Biochemist: The target is DhaM, the dihydroxyacetone kinase phosphoryl donor subunit from Alicyclobacillus: MDGAGIVIVSHSGKLSTGLAELLHQVAPNVQVAVASASSETLGTSAESIRSAIFEMPQSHHVIVLFDLGSSLLNAEVALELLDSATQARVHLVDAPLVEGAVAAAVALQSGLSWEEAVRQAQSARMTPKIAT

The starting nanobody, numbered sequentially along its chain, is: QVQLVESGGGLVQAGGSLRLSCAASRSDASIISAGWYRQAPGKQRELVADILSDGSTNYADSVKGRFTIARDNAKNTAYLQMNSLKPEDTAVYYCNALIRLRPVDELWGQGTQVTVSS

Structural biologist: All structures and binding changes here are computed, and none is confirmed by measurement.

Biochemist: The first candidate is P103->T/E106->P, in the binder's CDR3. P103 rests against target L92, V93 and D94, while E106 forms a salt bridge with target R119.

Structural biologist: Predicted affinity falls sharply, and no reliable complex emerges. Proline cannot pair with R119 and may distort the loop, but either mutation could be responsible.

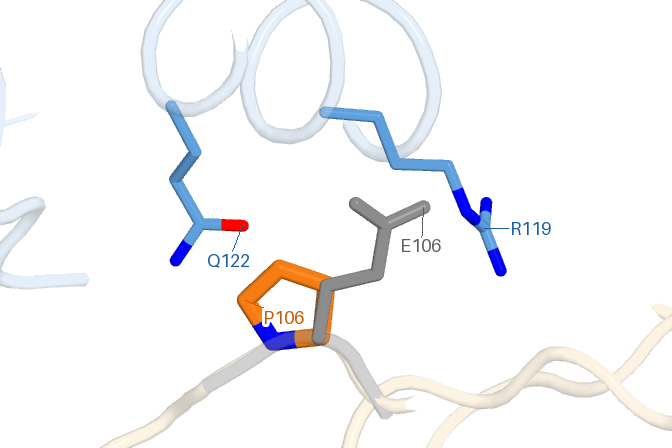
E106->P overlaid on the parent's pose near R119 and Q122, with the old side chain gray, the new orange and target residues blue. The close-ups each come from a single predicted structure, whose polar contacts are dashed; the discussion ignores those that don't recur across predictions.

Biochemist: What about V104->S? This CDR3 valine contacts target H91 and V118, and its backbone hydrogen-bonds to Q122 and the L92 backbone.

Structural biologist: The calculation strongly disfavors it, leaving the binding mode uncertain. Serine could make the same backbone bonds, so the nonpolar side chain probably matters.

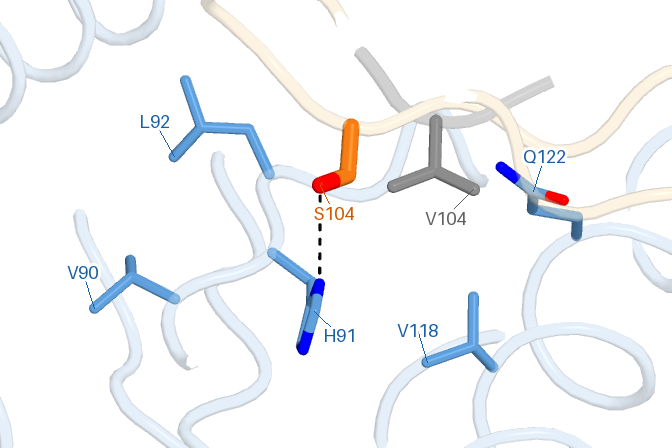
V104->S beside target H91, L92, V118 and Q122.

Biochemist: And S33->K/L52->I? S33 in CDR1 hydrogen-bonds to target R119, and L52 in CDR2 leans on target E115.

Structural biologist: A large predicted loss, with no dependable pose. Lysine may crowd or repel R119, though isoleucine could contribute too.

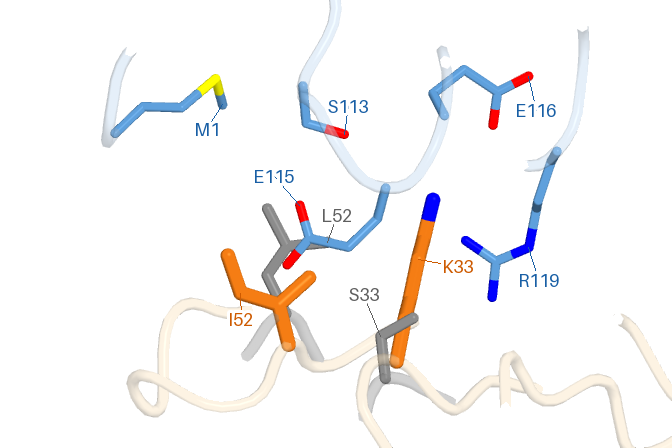
S33->K/L52->I overlaid on the parent's pose near target E115 and R119.

Biochemist: I32->W/L52->N replaces that leucine along with the CDR1 isoleucine touching target W114.

Structural biologist: It is predicted to bind far more weakly, without a settled placement. Tryptophan may be too bulky, or asparagine may cover E115 poorly.

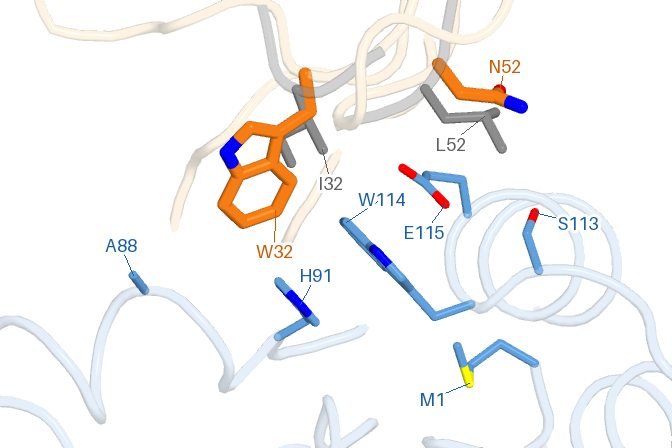
I32->W/L52->N near target W114 and E115.

Biochemist: How does I32->M/L52->F fare at those same contacts?

Structural biologist: Predicted affinity rises, and this becomes the parent. M32 still meets W114, while F52 covers target S113 as well as E115. A flexible chain and a broader ring plausibly fit this helix better, though their contributions are inseparable.

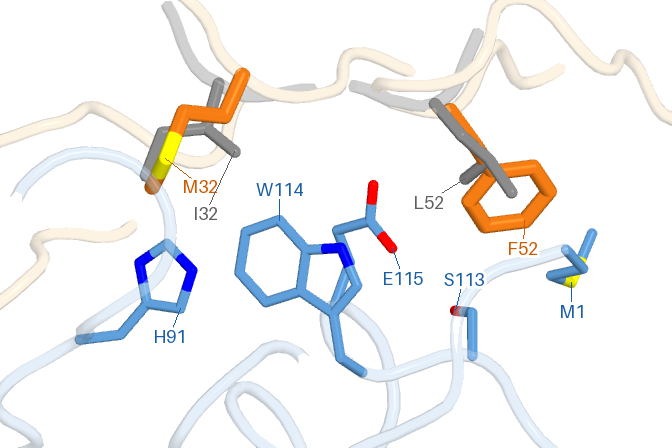
I32->M/L52->F with target S113, W114 and E115.

Biochemist: E106->W gives up the salt bridge to R119. What happens?

Structural biologist: The calculation favors it, so it carries forward. W106 lies across target E115, V118 and R119, hydrogen-bonding to the E115 backbone and, through its own backbone, to Q122. Binder D105 also gains a bond to Q122. The broad indole apparently outweighs losing the salt bridge, S33's bond to R119, and binder L98's contacts with V118 and R119.

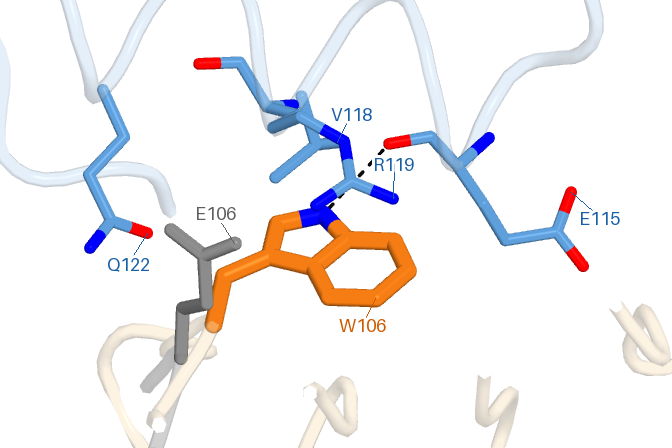
E106->W beside target E115, V118, R119 and Q122.

Biochemist: Then W106->K, putting lysine against that helix?

Structural biologist: Predicted binding drops steeply, and no convincing pose remains. Lysine lacks the ring's surface and probably brings positive charge too near R119.

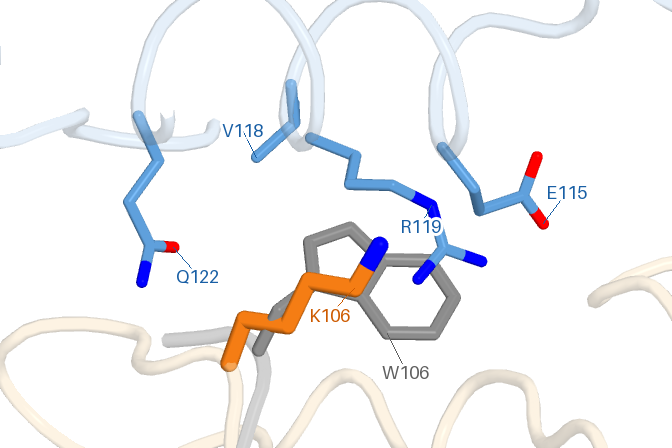
W106->K overlaid on the parent's pose near target E115, V118 and R119.

Biochemist: P103->V changes only the proline against L92, V93 and D94.

Structural biologist: That is a predicted gain, and the new parent. V103 retains L92 and D94. Nearby, binder R100 bonds to the target's V90 backbone and V104 picks up contact with V118. Binder R102 trades target L79, E80 and Q87 for a salt bridge with E76. Removing proline's constraint may let the loop settle differently.

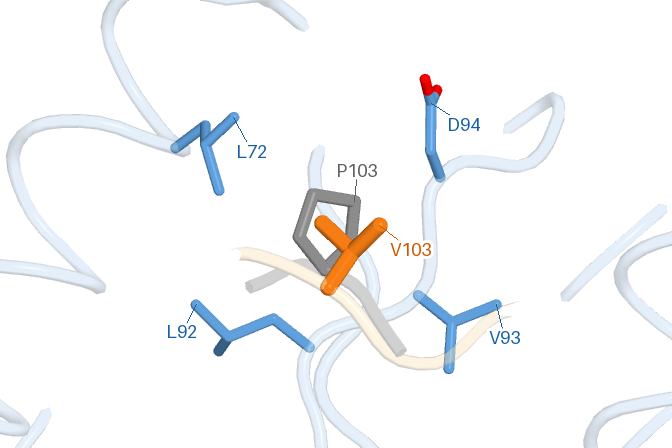
P103->V with target L92, V93 and D94.

Biochemist: What of M32->Y/S33->A? M32 sits against W114, and S33 now only grazes E115.

Structural biologist: It is heavily disfavored by the calculation, with no trustworthy complex. As with tryptophan, a large ring may not suit position 32, but neither was tested alone.

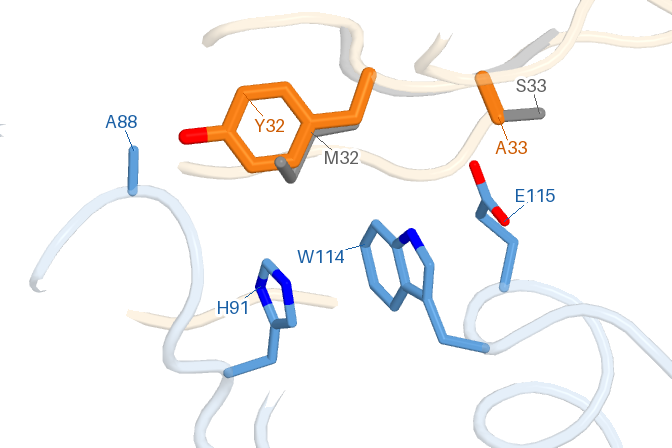
M32->Y/S33->A overlaid on the parent's pose near target W114 and E115.

Biochemist: L101->F/W106->F alters a CDR3 leucine with no consistent target contact, plus the tryptophan spanning E115, V118 and R119.

Structural biologist: Predicted affinity falls a long way, and the pose is unresolved. Phenylalanine lacks the indole NH that can bond to E115's backbone, although F101 might also disturb the loop.

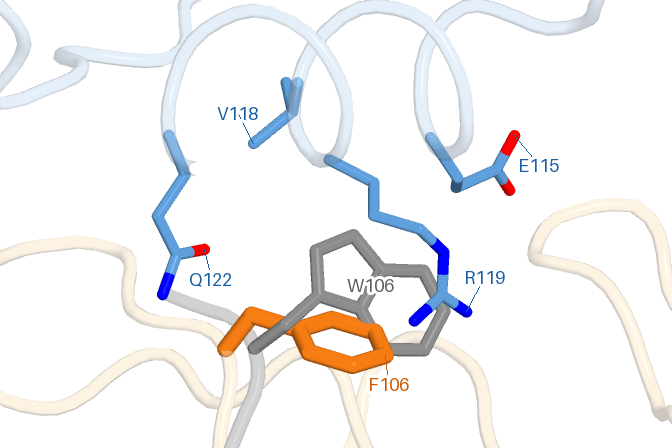
W106->F overlaid on the parent's pose near target E115, V118 and R119.

Biochemist: Does S33->K matter alone, with serine only brushing E115?

Structural biologist: It is predicted to diminish binding greatly, and no pose is credible. Despite the acidic E115 and E116 nearby, lysine may lack room or repel R119. That could also explain the earlier S33->K/L52->I result.

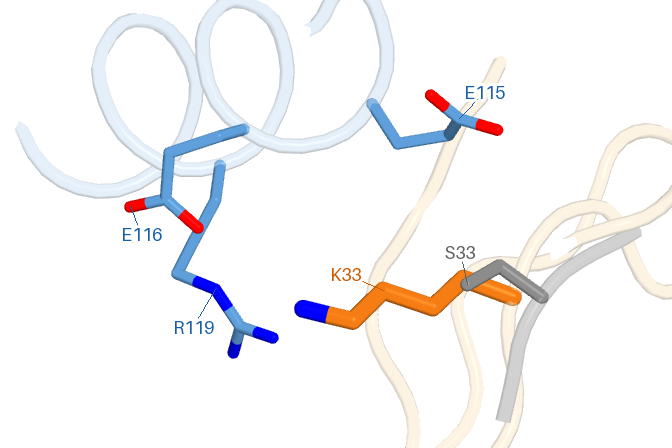
S33->K overlaid on the parent's pose near target E115, E116 and R119.

Biochemist: Consider F52->Y/D105->Y. F52 contacts E115, while D105 in CDR3 bonds to Q122 and now pairs with target R125.

Structural biologist: This candidate is predicted to bind more tightly and takes over as parent. Y52 keeps E115 and adds a hydrogen bond to target E116, whereas Y105 hardly reaches Q122. The hydroxyl at 52 is a plausible cause, but the two mutations arrive together.

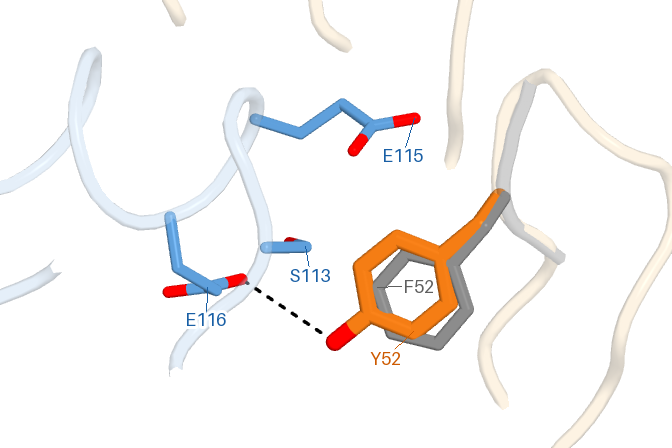
F52->Y beside target S113, E115 and E116.

Biochemist: R102->Y/W106->T removes the salt bridge to E76 and the indole on the helix.

Structural biologist: The predicted loss is large, with no reliable arrangement. Tyrosine lacks the charge and threonine covers little surface, so either could account for it.

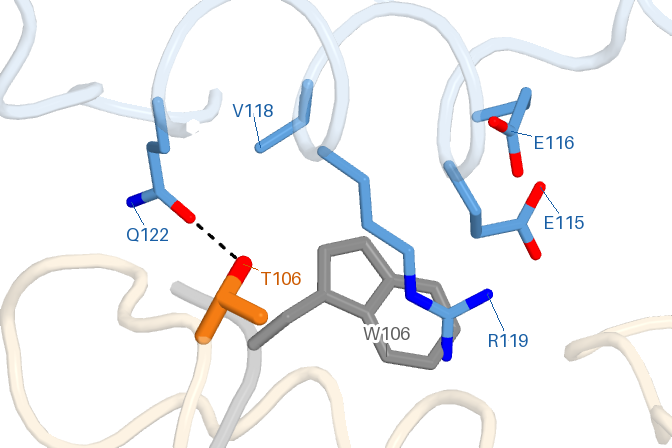
W106->T near target E115, V118, R119 and Q122.

Biochemist: And L98->H, where the CDR3 leucine now nestles against W114 and E115?

Structural biologist: The calculation strongly disfavors it and finds no clear pose. A rigid, polar ring probably fits this nonpolar contact poorly.

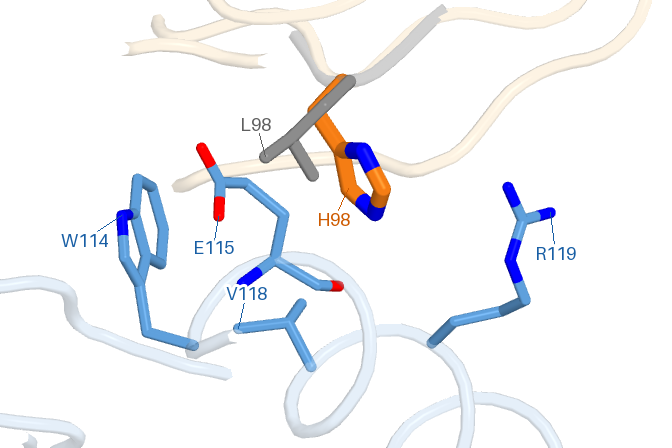
L98->H overlaid on the parent's pose near target W114 and E115.

Biochemist: Y52->L restores the original residue where tyrosine contacts E115 and bonds to E116.

Structural biologist: Predicted affinity falls, so tyrosine stays. Leucine still touches E115 but loses E116. This supports tyrosine over leucine, without separating the ring's value from the hydroxyl's.

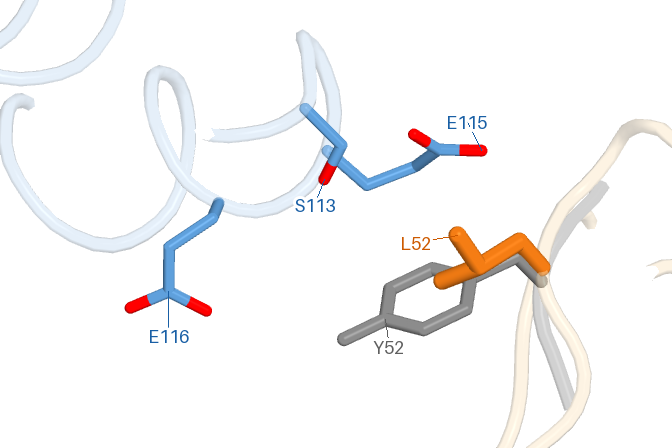
Y52->L with target S113, E115 and E116.

Biochemist: How about M32->L/W106->N, changing the residues against W114 and across E115, V118 and R119?

Structural biologist: It is predicted to bind much more weakly. L32 keeps W114, and N106 keeps R119 and the Q122 bond but loses E115 and V118. S33 regains R119, and L98 swaps W114 for V118 and R119. The Y52 bond to E116 and V103 contact with D94 disappear. Losing the indole is the likelier cause, though L32 may contribute.

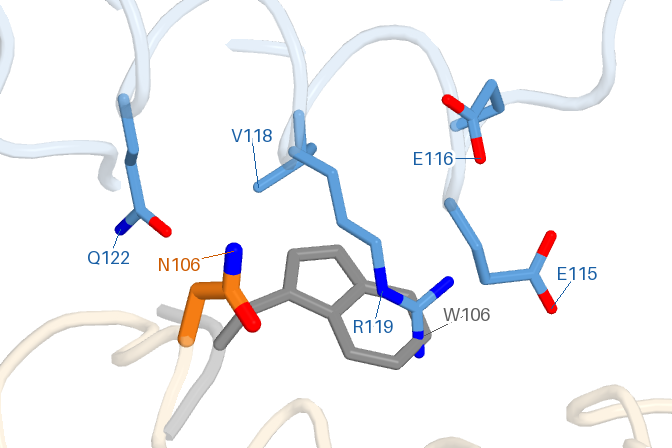
W106->N beside target E115, V118, R119 and Q122.

Biochemist: N96->L/R100->K changes CDR3 again. N96 hydrogen-bonds to R119, and R100 bonds to target H91 and the backbones of Q87, A88 and V90.

Structural biologist: Another steep predicted loss, without a believable pose. Leucine's side chain cannot hydrogen-bond, and lysine probably cannot reproduce arginine's network despite sharing its charge. Either could be decisive.

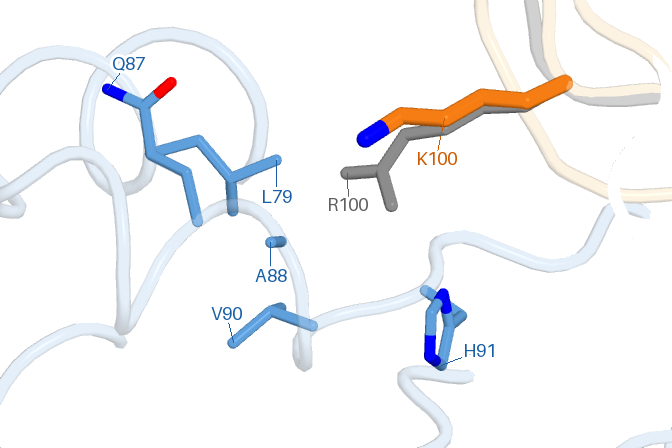
R100->K overlaid on the parent's pose near target Q87, A88, V90 and H91.

Biochemist: Which design comes out best overall?

Structural biologist: The one carrying I32->M/L52->Y/P103->V/D105->Y/E106->W, which has a confidently modelled interface and is predicted to bind far more tightly than the start: QVQLVESGGGLVQAGGSLRLSCAASRSDASIMSAGWYRQAPGKQRELVADIYSDGSTNYADSVKGRFTIARDNAKNTAYLQMNSLKPEDTAVYYCNALIRLRVVYWLWGQGTQVTVSS

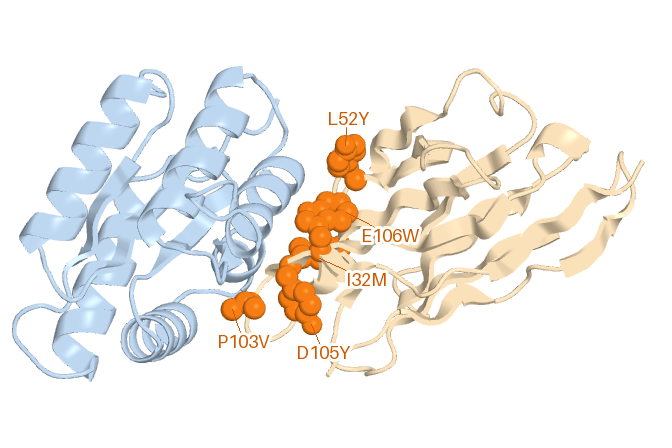
The final complex, with the target pale blue, the binder pale orange and side chains differing from the start as orange spheres.

Biochemist: So what does this target want from a binder?

Structural biologist: The predictions favor broad coverage of the helix from W114 to Q122, supported by hydrogen bonds. On the binder, that means tryptophan at 106, tyrosine at 52 reaching E116, and nonpolar, non-aromatic chains such as M32 and L98 against W114. Along the target's H91 and L92 strand, they favor valines at 103 and 104.

The polar anchors also persist: S53 to W114 and E115, N96 to R119, R100 to the backbone around A88, and R102 to E76. None was changed alone, so their individual worth is uncertain.

The predictions argue against lysine at 33 or 106, histidine at 98 and serine at 104. More tentatively, they discourage large rings at 32 and other smaller replacements for W106.